# Swapping residues in an antibody Fv against ThiS

The target is the sulfur carrier protein ThiS from Chlorobiaceae.

Target sequence: MICITLNGEKREFPSGSSVADLLKLECAALQKVAVVVNENIVRADERASVMLQDNDQVEILVFAGGG

Starting Fv, with heavy (HC) and light (LC) chains each numbered sequentially: VH: QVQLVQSGAEVKKPGASVKVSCKASGYISTTSDIHWVRQAPGQRLEWMGWILLYSGRTRYSQKFQDRVTITRDTSTTTAYMELSSLRSEDTAVYYCALYERGDNDEIKAIWGQGTMVTVSS VL: DIVMTQSPDSLAVSLGERATINCKSSQSLDSGYDDDYLLAWYQQKPGQPPNLLIYWGSTRASGVPDRFSGSGSGTDFTLTISSLQAEDVAVYYCHQYYGLTATFGGGTKVEIK

Every structure and effect here is predicted, and nothing comes from binding measurements.

## The loops around target K32 and F63

Step 1 is LC Y33D. The tyrosine rests against target K32, A44 and G67, and hydrogen bonds to R47 and the V33 backbone. For this swap, predicted binding is about steady, so the starting design remains the template, meaning the best design so far. The aspartate only grazes target A44, while HC H35 gains a hydrogen bond to the target F63 backbone, which may offset some of the loss.

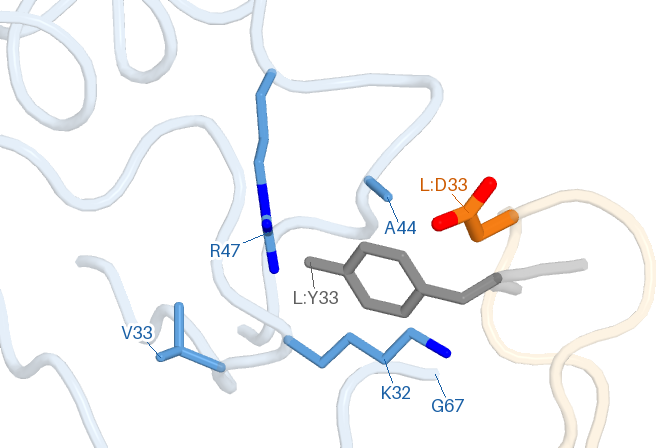
LC Y33D, with the old side chain in gray, the new one in orange, and target K32, V33, A44, R47 and G67 in blue. Each close-up shows one of several predicted models, with close polar atoms joined by dashes; the discussion ignores those that don't recur across predictions.

Step 2, HC Y99H, changes a CDR-H3 ring that lies against target F63. Looking at this swap, the computed verdict is neutral. Histidine still contacts F63, which suggests that a smaller ring can do the same job.

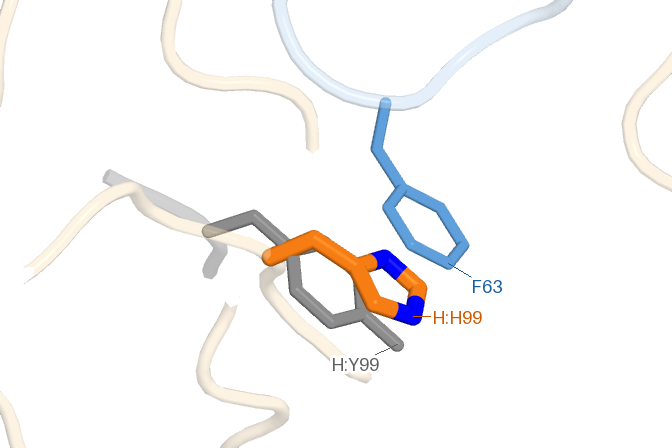
HC Y99H beside target F63.

Step 3 is HC T31N/LC Y33Q, replacing a threonine that touches target I60 and the tyrosine between target K32, A44 and R47. If this pair is applied, binding is expected to go down. The complex cannot be modelled reliably, so contacts offer no explanation, and neither swap can be blamed alone.

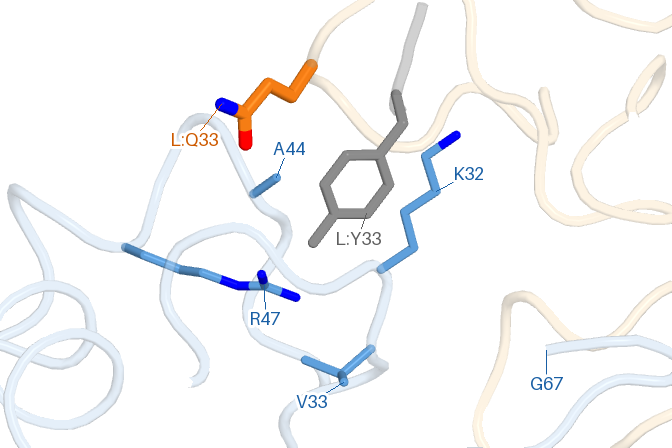
LC Y33Q with target K32, V33, A44, R47 and G67.

Step 4 is HC R101H. This CDR-H3 arginine lies against target L30 and V62 and hydrogen bonds to the backbone of Q31, K32 and V62. Predicted binding after the swap is about the same. The placement of the histidine is uncertain, so we cannot tell what replaces those contacts.

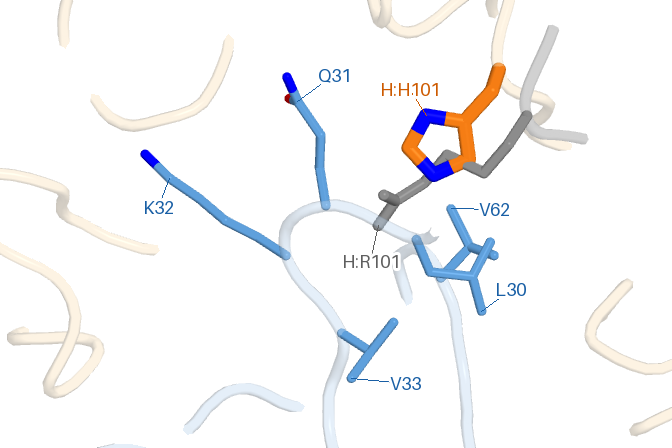
HC R101H with target L30, Q31, K32, V33 and V62.

Step 5, HC L52F/HC R101F, changes that arginine along with a CDR-H2 leucine touching target E59 and L61. For this pair, predicted binding is lower. No dependable structure emerges. Phenylalanine cannot make arginine's side-chain hydrogen bonds and might crowd the leucine's site, but both explanations are guesses.

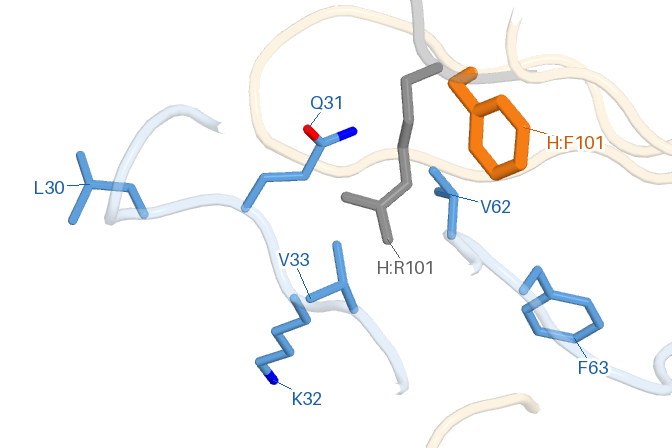
HC R101F with target L30 through V33, V62 and F63.

Step 6 is HC T31S, at the CDR-H1 contact with target I60. The modelled verdict on this swap is neutral. Serine only brushes target N7 and I60 through V62, so the threonine methyl seems to contribute little.

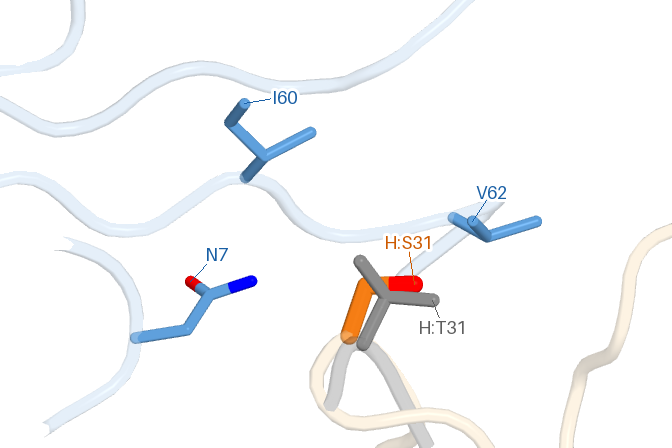
HC T31S with target N7, I60 and V62.

Step 7, HC D33K, reverses the charge of a CDR-H1 residue that hardly reaches target F63. If it is applied, predicted binding stays roughly flat. The binder shifts, and lysine makes only glancing contact with target A64. Neither side chain appears to be much engaged on this template.

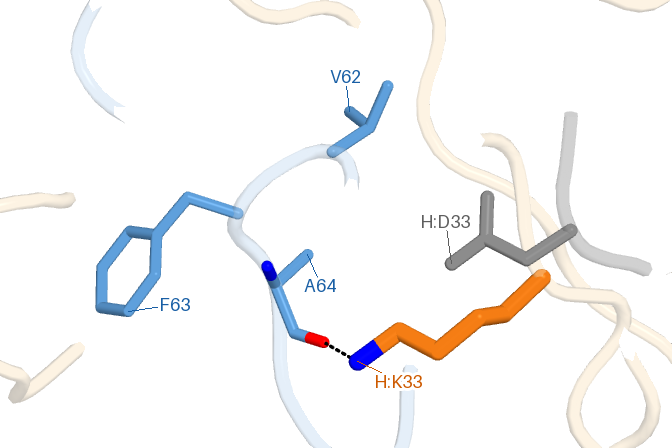
HC D33K with target V62, F63 and A64.

Step 8 is LC D36E, lengthening an aspartate that forms a salt bridge with target K32. Computed binding after the swap is essentially the same. Keeping the charge may be enough, although the model is too uncertain to show whether the bridge survives.

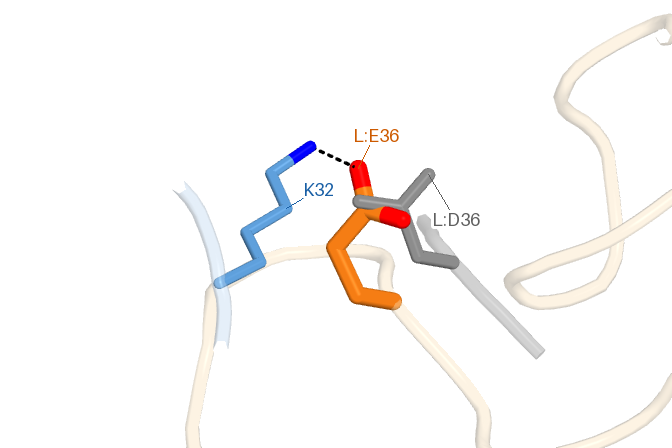
LC D36E beside target K32.

## CDR-H2 and the acidic patch

Step 9 is HC R57S. The arginine forms salt bridges with target E39 and E59 and also leans on E59. For this swap, predicted binding is higher, and it becomes the template. Serine keeps contact with E59 and gives up both bridges, so the contacts do not explain the gain. Possibly the bridges did not repay the cost of ordering and desolvating a long, charged side chain.

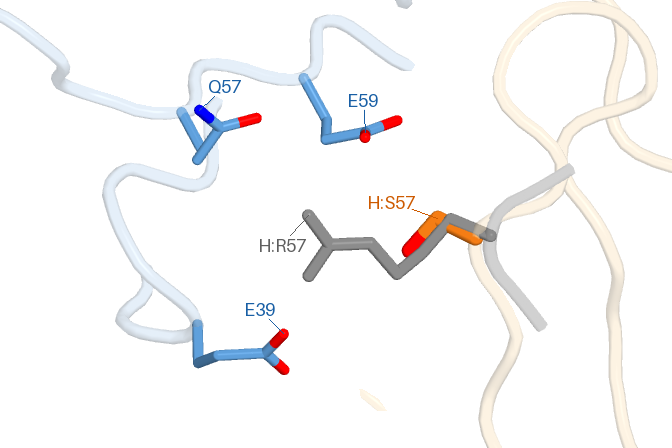
HC R57S with target E39, Q57 and E59.

## The C-terminal tail and its surroundings

Step 10 is LC Y97F/LC G99S in CDR-L3. The tyrosine sits against target F63, and both old residues make backbone hydrogen bonds with target G65. Looking at this pair, the predicted verdict is strongly favorable, and both swaps join the template.

Those contacts persist, and LC F97 adds a backbone bond to target G66. Across the interface, HC T31 now pairs with the target V62 backbone, and HC D33 bonds to the backbone of V62 and F63. A few contacts go, including the bond from HC R101 to target Q31. The pair probably seats the target's tail better between the chains, though the credit cannot be divided between the swaps.

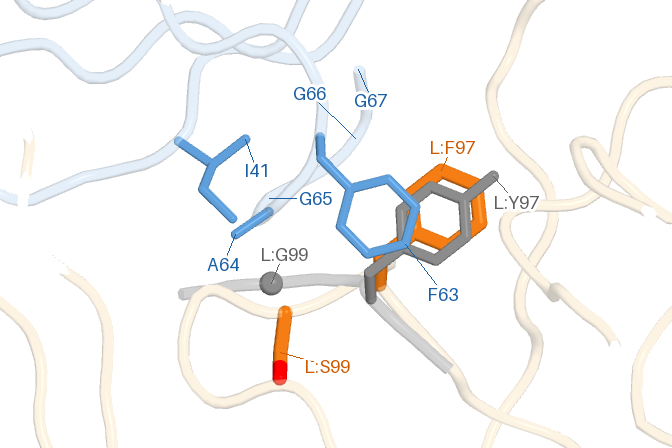
LC Y97F/LC G99S with target I41 and F63 through G67.

Step 11, HC D105R, replaces an aspartate that touches target L30 and bonds to the Q31 backbone. With this swap applied, binding is expected to stay flat. Arginine bonds to the L30 backbone instead. HC R101 loses its contacts with target L30 and V62 as HC Y99 and HC I107 pick up V62, which looks like an even trade.

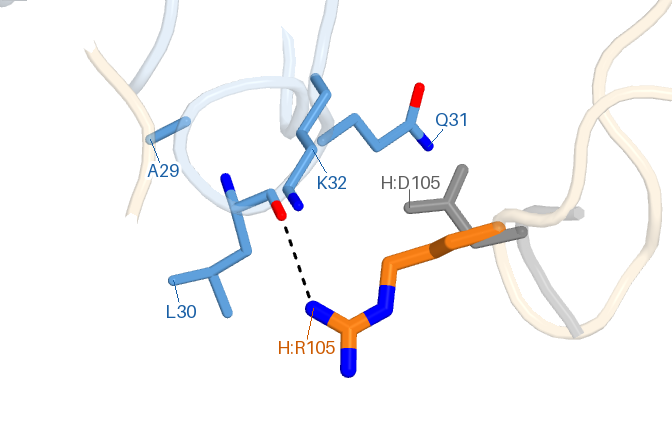
HC D105R with target A29, L30, Q31 and K32.

Step 12 is HC D33I. In the current template, the aspartate contacts target L61 and F63 and hydrogen bonds to the backbone of V62, F63 and A64. Predicted binding after the swap is weaker. Isoleucine merely skims V62 and A64, and the backbone bond from HC T31 to target V62 also goes. Lysine was tolerated here before this network formed, so the aspartate's value seems to depend on how the tail is seated.

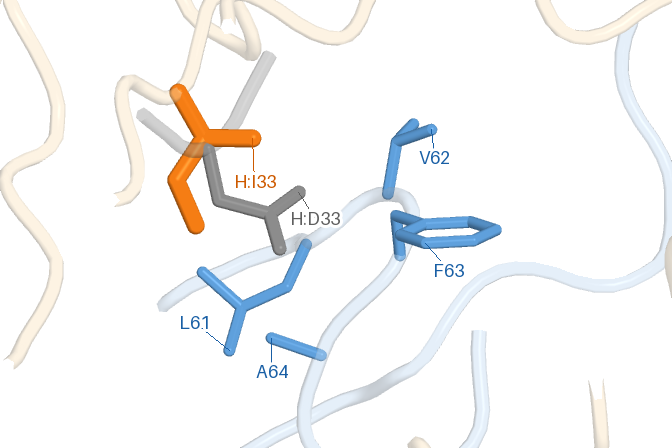
HC D33I with target L61, V62, F63 and A64.

Step 13 is HC H35W/LC L100I. The histidine lightly touches target F63 and A64, while the leucine nestles against target V36, I41 and G65. For this pair, predicted binding is much lower. The binder shifts, tryptophan finds no lasting target contact, and isoleucine only grazes V36 and G65. A bulky ring near the tail, a poorly fitting beta branch, or both could be responsible.

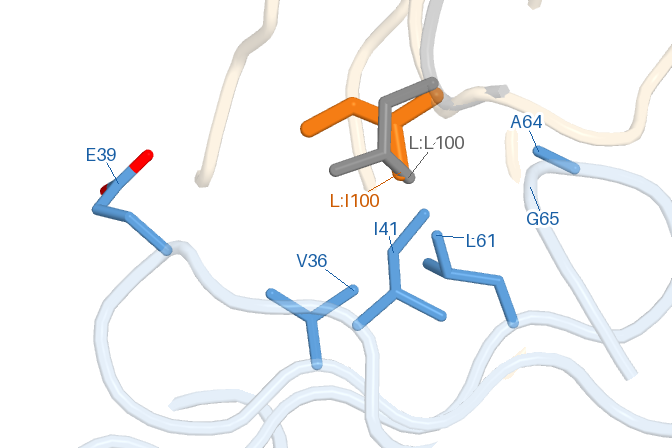
LC L100I with target V36, E39, I41, L61, A64 and G65.

Step 14, HC D33M/LC W56Q, changes the tail-binding aspartate and a CDR-L2 tryptophan that lies against target K32 and bonds to the G67 backbone. Here the computed verdict is strongly unfavorable. In a shifted pose, methionine keeps only the contact with target L61, and glutamine scarcely reaches K32. Losing hydrogen bonds at both ends of the tail is a plausible cause, but each swap's share is unknown.

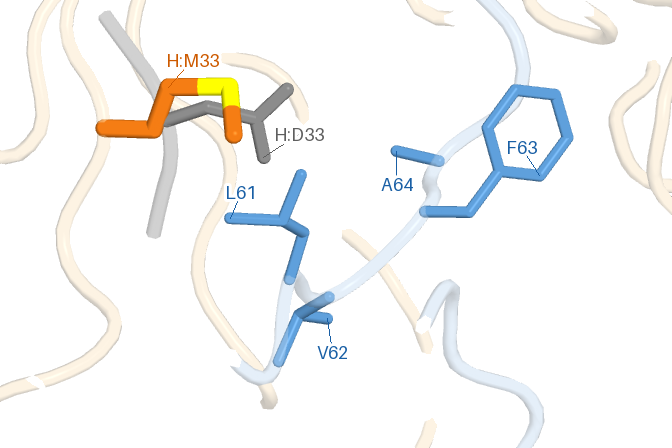
HC D33M with target L61, V62, F63 and A64.

Step 15 is HC S55T/LC Y98R. The serine touches target N7 and hydrogen bonds to E59, and the tyrosine holds target R43 through packing and a backbone bond. If both are applied, predicted binding goes down sharply. The binder docks differently, with threonine making no consistent contact and arginine reaching target V36 and the E39 backbone. Repulsion from target R43 or crowding by the added methyl might drive the change.

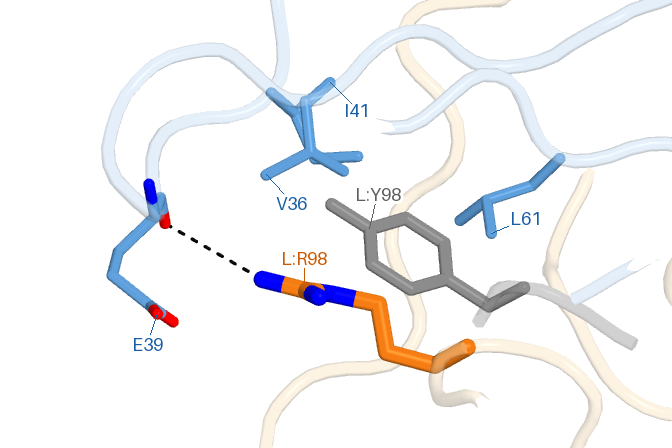
LC Y98R, with the old binder laid onto the new pose, near target V36, E39, I41 and L61.

## Target L30 to K32 and the neighboring strand

Step 16, LC Y33F, removes a hydroxyl. The tyrosine now lies against target K32 and A44 and hydrogen bonds to R47 and the Q31 backbone. Modelled binding after the swap is far weaker. Phenylalanine keeps the packing but loses both bonds, and HC D33 and HC R101 each lose a bond to the target backbone.

The hydroxyl may help anchor this arrangement, or a bare ring may leave nearby polar groups without partners. Aspartate was tolerated here on the starting design, so the need for tyrosine may depend on the template.

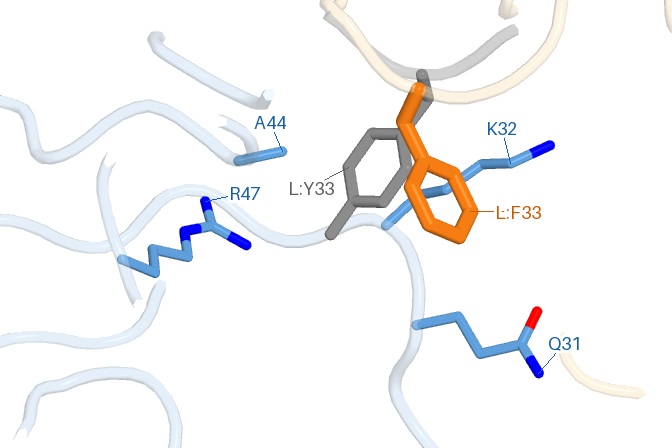
LC Y33F with target Q31, K32, A44 and R47.

Step 17 is HC T31K, where threonine touches target I60 and pairs backbone to backbone with V62. For this swap, predicted binding holds about steady. Lysine keeps both contacts and reaches target C27, while LC Y33 loses its bond to target R47. Since serine was also tolerated, the side chain here probably matters little.

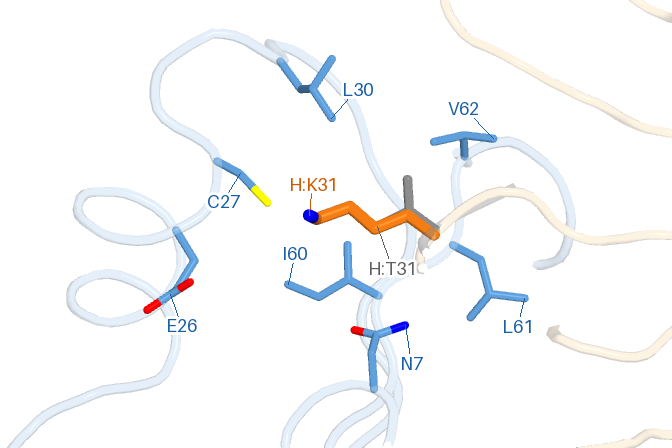
HC T31K with target N7, C27, I60, V62 and their neighbors.

Step 18 is HC R101K. The arginine contacts target L30 and V62 and bonds to the backbone of K32 and V62. Looking at this swap, the predicted verdict is favorable, and it enters the template. Lysine keeps the K32 bond and the V62 packing. HC Y99 and HC I107 close in on target V62, and HC D105 moves its bond from the target Q31 backbone to that of K32. The slimmer cation may let CDR-H3 settle more closely.

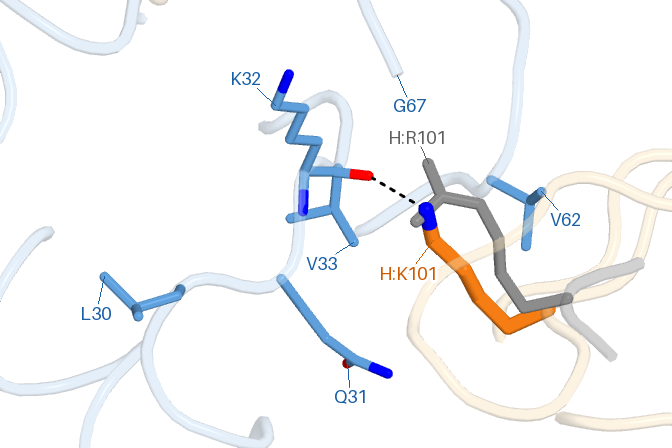
HC R101K with target L30 through V33, V62 and G67.

## What ThiS wants from a binder

The best design carries HC R57S/HC R101K/LC Y97F/LC G99S. It has a confidently modelled interface and is predicted to bind far better than the start.

Final sequence: VH: QVQLVQSGAEVKKPGASVKVSCKASGYISTTSDIHWVRQAPGQRLEWMGWILLYSGSTRYSQKFQDRVTITRDTSTTTAYMELSSLRSEDTAVYYCALYEKGDNDEIKAIWGQGTMVTVSS VL: DIVMTQSPDSLAVSLGERATINCKSSQSLDSGYDDDYLLAWYQQKPGQPPNLLIYWGSTRASGVPDRFSGSGSGTDFTLTISSLQAEDVAVYYCHQFYSLTATFGGGTKVEIK

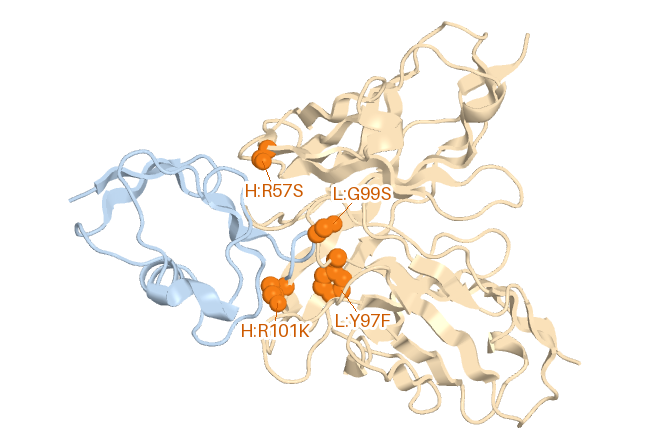
The whole final complex, with the target in pale blue, the binder in pale orange, and side chains that differ from the start as orange spheres.

The predictions favor a binder that grips the backbone of the target's tail, V62 through G67, whose glycines offer no side chains to hold. HC D33, LC W56 and the backbones of HC T31, LC F97 and LC S99 supply the hydrogen bonds. Rings and hydrophobic side chains at HC Y99, HC I107, LC H95 and LC F97 surround target F63, while LC L100 covers target V36 and I41.

Around that core, the models prefer tyrosine with its hydroxyl at LC 33, lysine over arginine at HC 101, and a small serine at HC 57 despite the nearby acids. HC 31 and HC 105 have room for variation.

Once the tail is seated, the predictions argue against nonpolar replacements at HC 33 or LC 33. They also disfavor HC H35W/LC L100I and HC S55T/LC Y98R, both of which disturb the pose, though these were assessed only as pairs.